# Reading the interface between a minibinder and a minor tail protein

A tryptophan on a loop is the landmark of this site on the target, a minor tail protein. Nearby lie a strand with backbone available for pairing, more aromatic side chains and several acidic loop residues.

Target sequence: MSGGNDPPRKEEMTTIARTRTPEEIARNYEMHMGFLKDSVEELNELLGLTDAEHKATIGYIGNARMGRDGWDYSDCRWSVFLPHPGRVGKDDDVIGGWREGSFEGVMAARRDLKTLITGVKLAKQIG

Starting binder, 64 residues: GKYFKDDEPIRVRLTTEDPGRVLEVLRELDNVPGVRVERGEDPSTVHAIMTAKQFDEFFEKLAQ

All structures and binding outcomes here are computed rather than measured, so experiments might disagree. Each mutant makes its substitutions in the best binder so far, called the current lead.

## Glycine in place of Pro43, glutamate in place of Gln64

Q: Both binder residues sit in loops, with no steady target contact. Is this mutant predicted to bind more weakly or more strongly?

A: More strongly, and it becomes the current lead. Neither new residue engages the target, and binder Glu41 stops resting against target Lys90, so the contacts do not explain the gain.

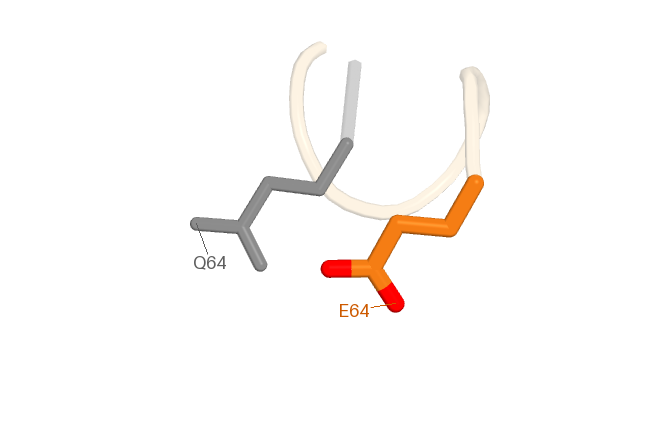
Glutamate (orange) in place of Gln64 (gray), with the old binder overlaid on the new pose and no target residue (blue in other close-ups) near enough to draw. Each close-up shows one of several predicted models, with close polar atoms joined by dashes; the text counts only contacts that most of the models share.

## Alanine in place of Arg13, lysine in place of Leu14

Q: In the binder's first strand, Arg13 pairs its backbone with target Tyr60 and Gly62, lies against Ile61 and Phe81, and hydrogen-bonds to the Asp92 backbone. Its neighbor Leu14 only grazes the target. What outcome would you anticipate?

A: A large predicted decline. No reliable bound arrangement emerges. Losing arginine's reach or putting a charge at position 14 could each be responsible.

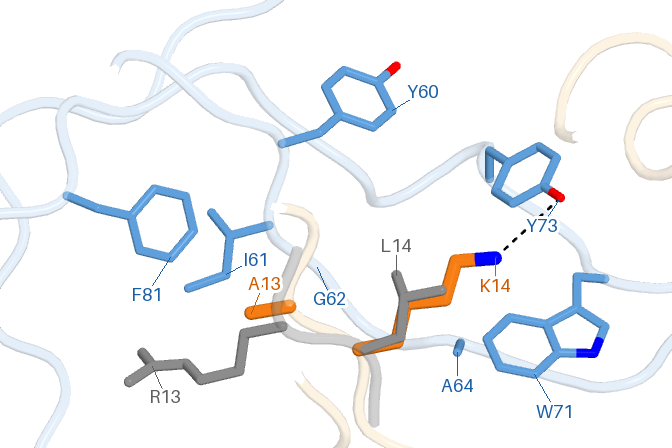
Alanine and lysine in place of Arg13 and Leu14, with target Tyr60, Ile61 and Phe81.

## Lysine in place of Arg11, proline in place of Arg13

Q: Both binder arginines pair with the target strand, Arg11 through target Ile58 and Tyr60, while also contacting Glu53, Thr57 and Phe81. What is the predicted effect on binding?

A: Negative, and sharply so. The complex cannot be placed with confidence. Proline lacks a backbone amide hydrogen and probably disrupts strand pairing, though lysine's share is unknown.

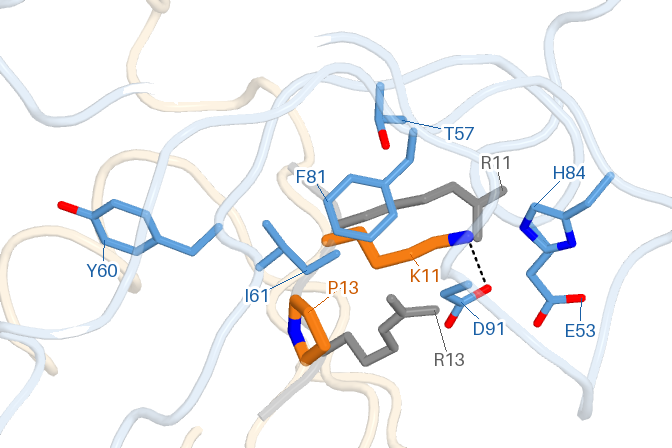
Lysine and proline in place of Arg11 and Arg13, with target Glu53, Tyr60 and Phe81.

## Methionine in place of Gly1, glutamate in place of Asp30

Q: Neither of these binder loop residues has a lasting target contact. Could the substitutions boost binding?

A: Yes, a boost is predicted, and both are kept. Met1 brushes target Glu100, binder Glu38 gains a salt bridge to target Arg87, and binder Ile49 meets target Val88. These indirect gains may help.

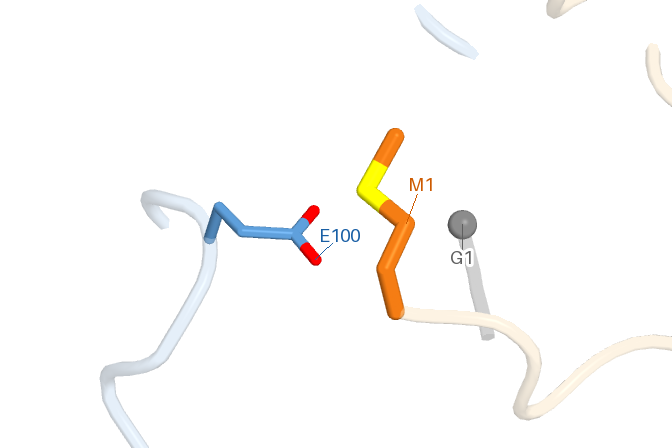
Methionine in place of Gly1 near target Glu100, with the old binder overlaid on the new pose.

## Leucine in place of Phe4, tryptophan in place of Phe59

Q: The binder's loop residue Phe4 nestles among target Met33, Ile58 and Trp78. Its second-helix Phe59 meets target Tyr60 and Tyr73. Could this mutant hold tighter?

A: No, the modelled hold is much looser. Trp59 keeps the same partners, but Leu4 trades all three for target Lys37, and binder Tyr3 loses its backbone bond to that lysine. Lost hydrophobic packing at position 4 seems the likelier cause.

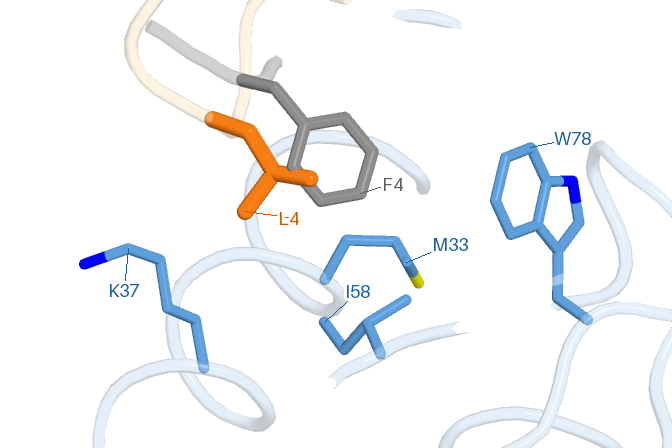
Leucine in place of Phe4, with target Met33, Lys37, Ile58 and Trp78.

## Phenylalanine in place of Arg13, glycine in place of Glu17

Q: Binder Arg13 pairs with the target strand and lies across target Ile61 and Phe81. Binder Glu17, in a loop, skims target Ala64 and Arg65. Is this mutant stronger than the current lead?

A: No, it is predicted to be far weaker. Phe13 preserves those contacts and adds target Gly89, while Gly17 loses touch, and contacts with target Arg87 and Val88 disappear. A neutral ring may suit the nearby acidic loop poorly, and glycine may add unwanted flexibility.

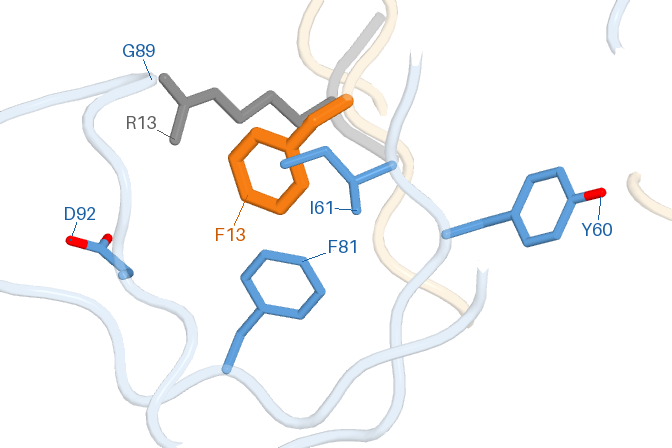
Phenylalanine in place of Arg13, with target Ile61, Phe81, Gly89 and Asp92.

## Isoleucine in place of Phe4, lysine in place of Glu41

Q: Binder Phe4 contacts target Met33, Ile58 and Trp78, and the binder's loop residue Glu41 forms a salt bridge with target Lys90. Is the mutant weaker or stronger?

A: Much weaker, by prediction. Ile4 retains only target Ile58, and Lys41 loses the bridge. Both the smaller side chain and the charge reversal plausibly contribute.

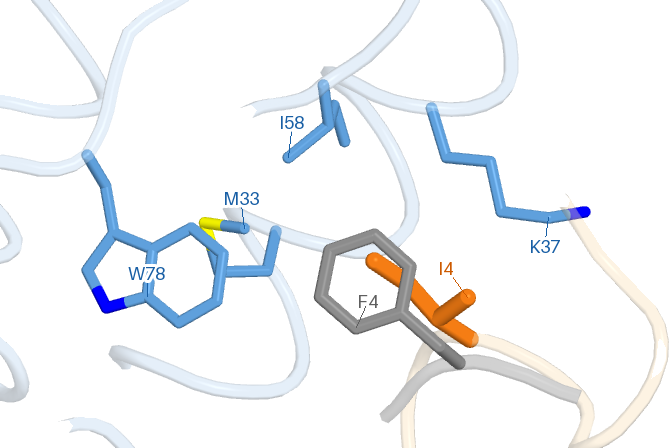
Isoleucine in place of Phe4, with target Met33, Ile58 and Trp78.

## Glutamate in place of His47, arginine in place of Lys61

Q: His47, in the binder's third strand, touches target Gly89 and hydrogen-bonds to its backbone. Binder Lys61, in the second helix, has no steady partner. What would you expect for binding?

A: A predicted decline. Glu47 bonds to target His84 and touches Val88, while Arg61 stays unengaged. New salt bridges appear elsewhere, but binder Arg11 and Thr16 lose hydrogen bonds to the target backbone. Those losses may outweigh the gains, though neither substitution can be singled out.

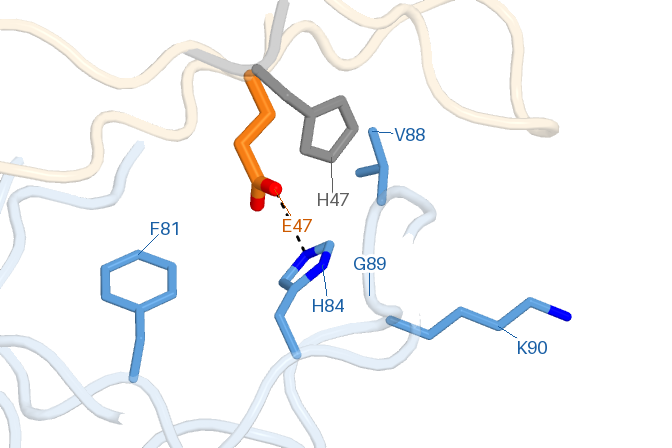
Glutamate in place of His47, with target His84, Val88 and Gly89.

## Leucine in place of Tyr3, isoleucine in place of Thr16

Q: The binder's loop residue Tyr3 covers target Tyr29, Glu30, Met33 and Glu100, hydrogen-bonding to the last. Its first-strand Thr16 bonds to the backbone of target Ala64 and touches Trp71. What is the effect?

A: Negative, with a large predicted loss. Leu3 gives up target Tyr29 and Glu100, and Ile16 keeps target Trp71 but loses the Ala64 bond. Each substitution removes a hydroxyl, and leucine's shorter reach probably matters too.

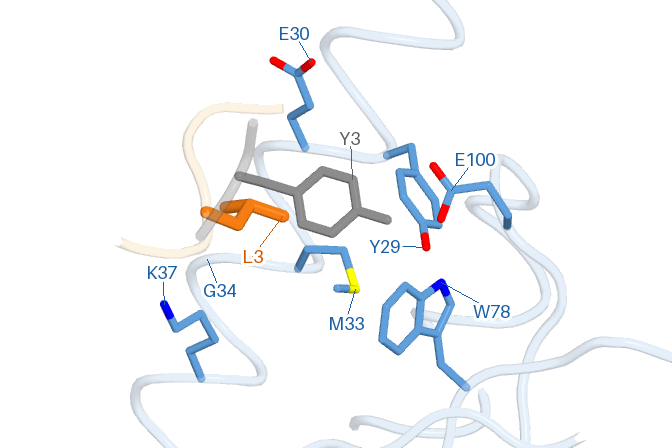
Leucine in place of Tyr3, with target Tyr29, Glu30, Met33 and Glu100.

## Tyrosine in place of Pro9, alanine in place of Arg11

Q: In the binder's first strand, Pro9 rests on target Thr57, while Arg11 supplements its strand pairing with bonds to the backbone of target Ala52 and Glu53. Could this pair boost binding?

A: No, predicted binding stays level, and the current lead stands. Tyr9 meets target Ala52. Ala11 loses the extra bonds but keeps the pairing and its contact with target Thr57 and Phe81, suggesting that the backbone matters most here.

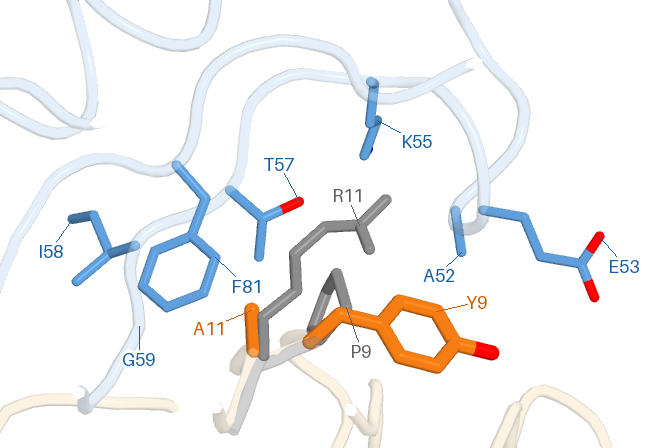
Tyrosine and alanine in place of Pro9 and Arg11, with target Ala52, Thr57 and Phe81.

## Serine in place of Gly34, glutamate in place of His47

Q: The binder's loop residue Gly34 has no steady target contact, and its His47 bonds to target Gly89. Could these substitutions tighten the hold?

A: Yes, the computed hold is tighter, and this becomes the current lead. Ser34 and Glu47 only graze target Glu53 and Val88, respectively. Binder Arg13 gains a salt bridge to target Asp93, and binder Leu14 meets target Ala64, perhaps offsetting lost contacts with target Trp71 and Arg87. Glu47 also appeared in a losing mutant, so its companion substitution seems to matter.

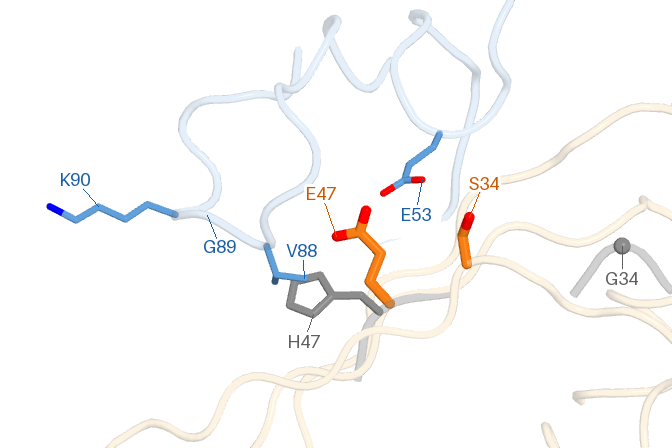
Serine and glutamate in place of Gly34 and His47, with target Glu53, Val88 and Gly89.

## Valine in place of Met1, arginine in place of Ser34

Q: In the binder's loops, Met1 now leans on target Trp78, and Ser34 brushes target Glu53. Does this mutant bind more strongly than the current lead?

A: No, it is predicted to be equivalent and is set aside. Val1 keeps target Trp78, and Arg34 forms a salt bridge with target Glu53. Such a bridge may gain little over each charge's interactions with water.

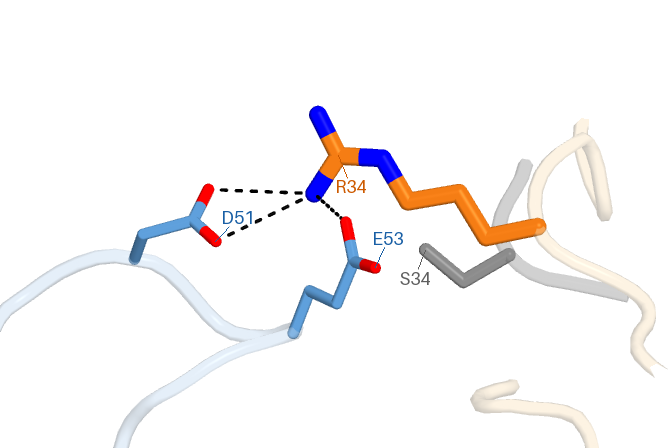
Arginine in place of Ser34, with target Asp51 and Glu53.

## Glutamine in place of Lys2, leucine in place of Arg21

Q: The binder's loop residue Lys2 skims target Ala26, and its first-helix Arg21 lies against target Trp71. Weaker or stronger?

A: Far weaker in the prediction. Gln2 grazes target Glu30, and Leu21 touches target Ala64 and Trp71, while binder Leu14 and Thr15 lose packing. Arginine may offer the tryptophan a cation–π attraction that leucine cannot, although the mutant also removes a second positive charge.

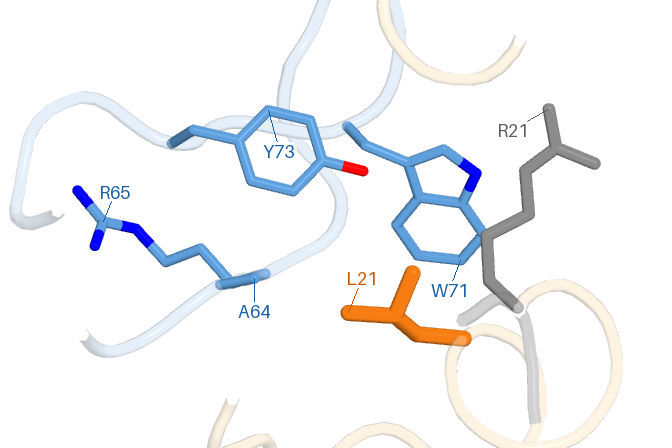
Leucine in place of Arg21 near target Ala64 and Trp71, with the old binder overlaid on the new pose.

## Histidine in place of Arg13, leucine in place of Phe55

Q: Binder Arg13 now forms salt bridges with target Asp91 and Asp93. Phe55, in the binder's second helix, contacts target Tyr60 and Trp78. What outcome would you anticipate?

A: A decline in predicted binding. His13 keeps the strand pairing and bonds to the backbone of target Gly89 but loses both bridges. Leu55 loses target Tyr60. Either loss could account for the result.

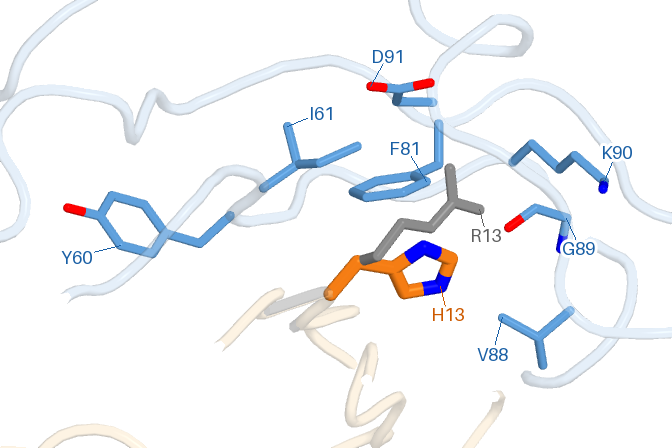
Histidine in place of Arg13, with target Ile61, Phe81, Gly89 and Asp91.

## Tryptophan in place of Phe4, leucine in place of Asp18

Q: Binder Phe4 sits among target Met33, Lys37, Ile58 and Trp78, while the binder's loop residue Asp18 just reaches target Trp71. What is the predicted effect?

A: Neutral, so the current lead stays. Trp4 keeps all four partners, and Leu18 settles against target Met66 and Trp71, while binder Tyr3 loses packing with target Glu100. Position 4 appears to accept a larger ring more readily than a branched aliphatic chain.

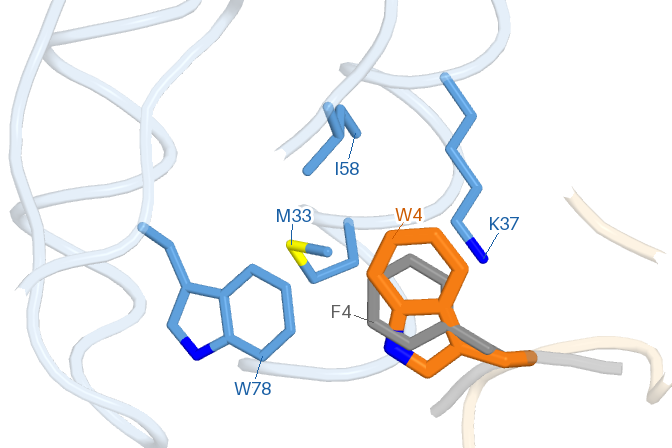
Tryptophan in place of Phe4, with target Met33, Lys37, Ile58 and Trp78.

## Valine in place of Thr16, aspartate in place of Ser44

Q: Binder Thr16 bonds to the backbone of target Ala64, and Ser44, in the binder's third strand, has no steady partner. Could this mutant boost binding?

A: No, binding is expected to stay level, and neither substitution is kept. Val16 lies against target Ala64 and Trp71, and Asp44 remains unengaged. Packing may compensate for the lost bond, which hints that Tyr3 was the costlier loss in the earlier mutant carrying Ile16.

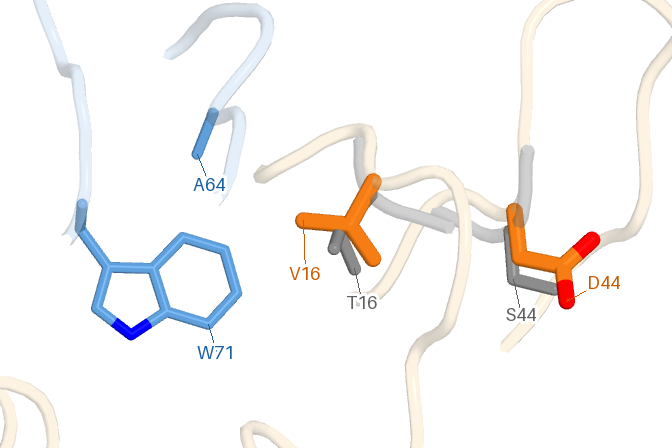
Valine and aspartate in place of Thr16 and Ser44, with target Ala64 and Trp71.

## Arginine in place of Thr16, tyrosine in place of Arg36

Q: Binder Thr16 bonds to target Ala64. Arg36, in the binder's second strand, bonds to the backbone of target Gly86 and touches Val88. Could this pair give a tighter hold?

A: No, the modelled hold is looser. Arg16 touches target Trp71 but loses the Ala64 bond, Tyr36 finds no steady partner, and binder Thr15 slips off target Asn63. Losses at both sites probably contribute.

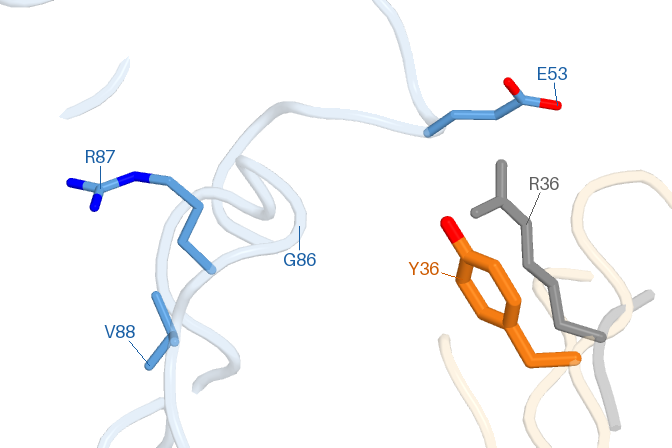
Tyrosine in place of Arg36, with target Gly86, Arg87 and Val88.

## The resulting design and what the target wants

The best design is the mutant that introduces serine in place of Gly34 and glutamate in place of His47. It also carries Met1, Glu30, Gly43 and Glu64 from earlier leads. It is predicted to bind far better than the start, with a confidently modelled interface, although its substitutions make few direct contacts.

Final sequence: MKYFKDDEPIRVRLTTEDPGRVLEVLRELENVPSVRVERGEDGSTVEAIMTAKQFDEFFEKLAE

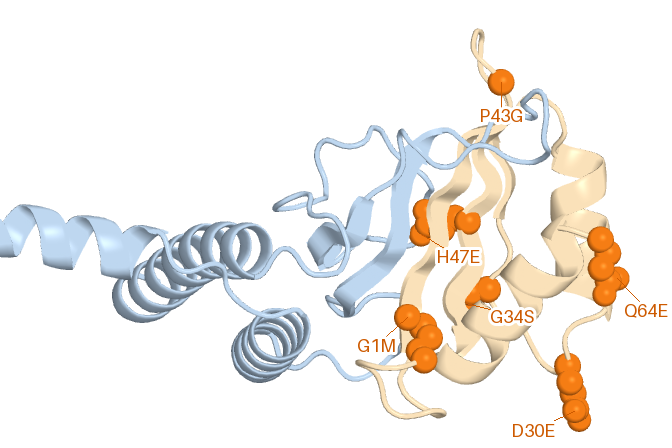
The final complex, with the target pale blue, the binder pale orange and side chains that differ from the start as orange spheres.

Because the substitutions come in pairs, preferences at single positions are inferences. The predictions favor a binder strand whose positions 11, 13 and 15 pair with the target backbone from Ile58 to Ala64. Position 13 favors arginine, long enough to cross target Ile61 and Phe81 and charged to meet Asp91 and Asp93. Binder position 11 can tolerate alanine, and position 16 suits a compact threonine or valine.

Around that strand, the predictions favor aromatic binder residues: tyrosine at 3 against the target helix, phenylalanine or tryptophan at 4 beside target Met33 and Trp78, and phenylalanines at 55 and 59 over target Tyr60. They also favor keeping binder Arg21 against target Trp71 and binder Arg36 beside target Gly86. They argue against proline in the middle of the paired strand, aliphatic replacements for the aromatic residues, and removing the charge at positions 13 and 21.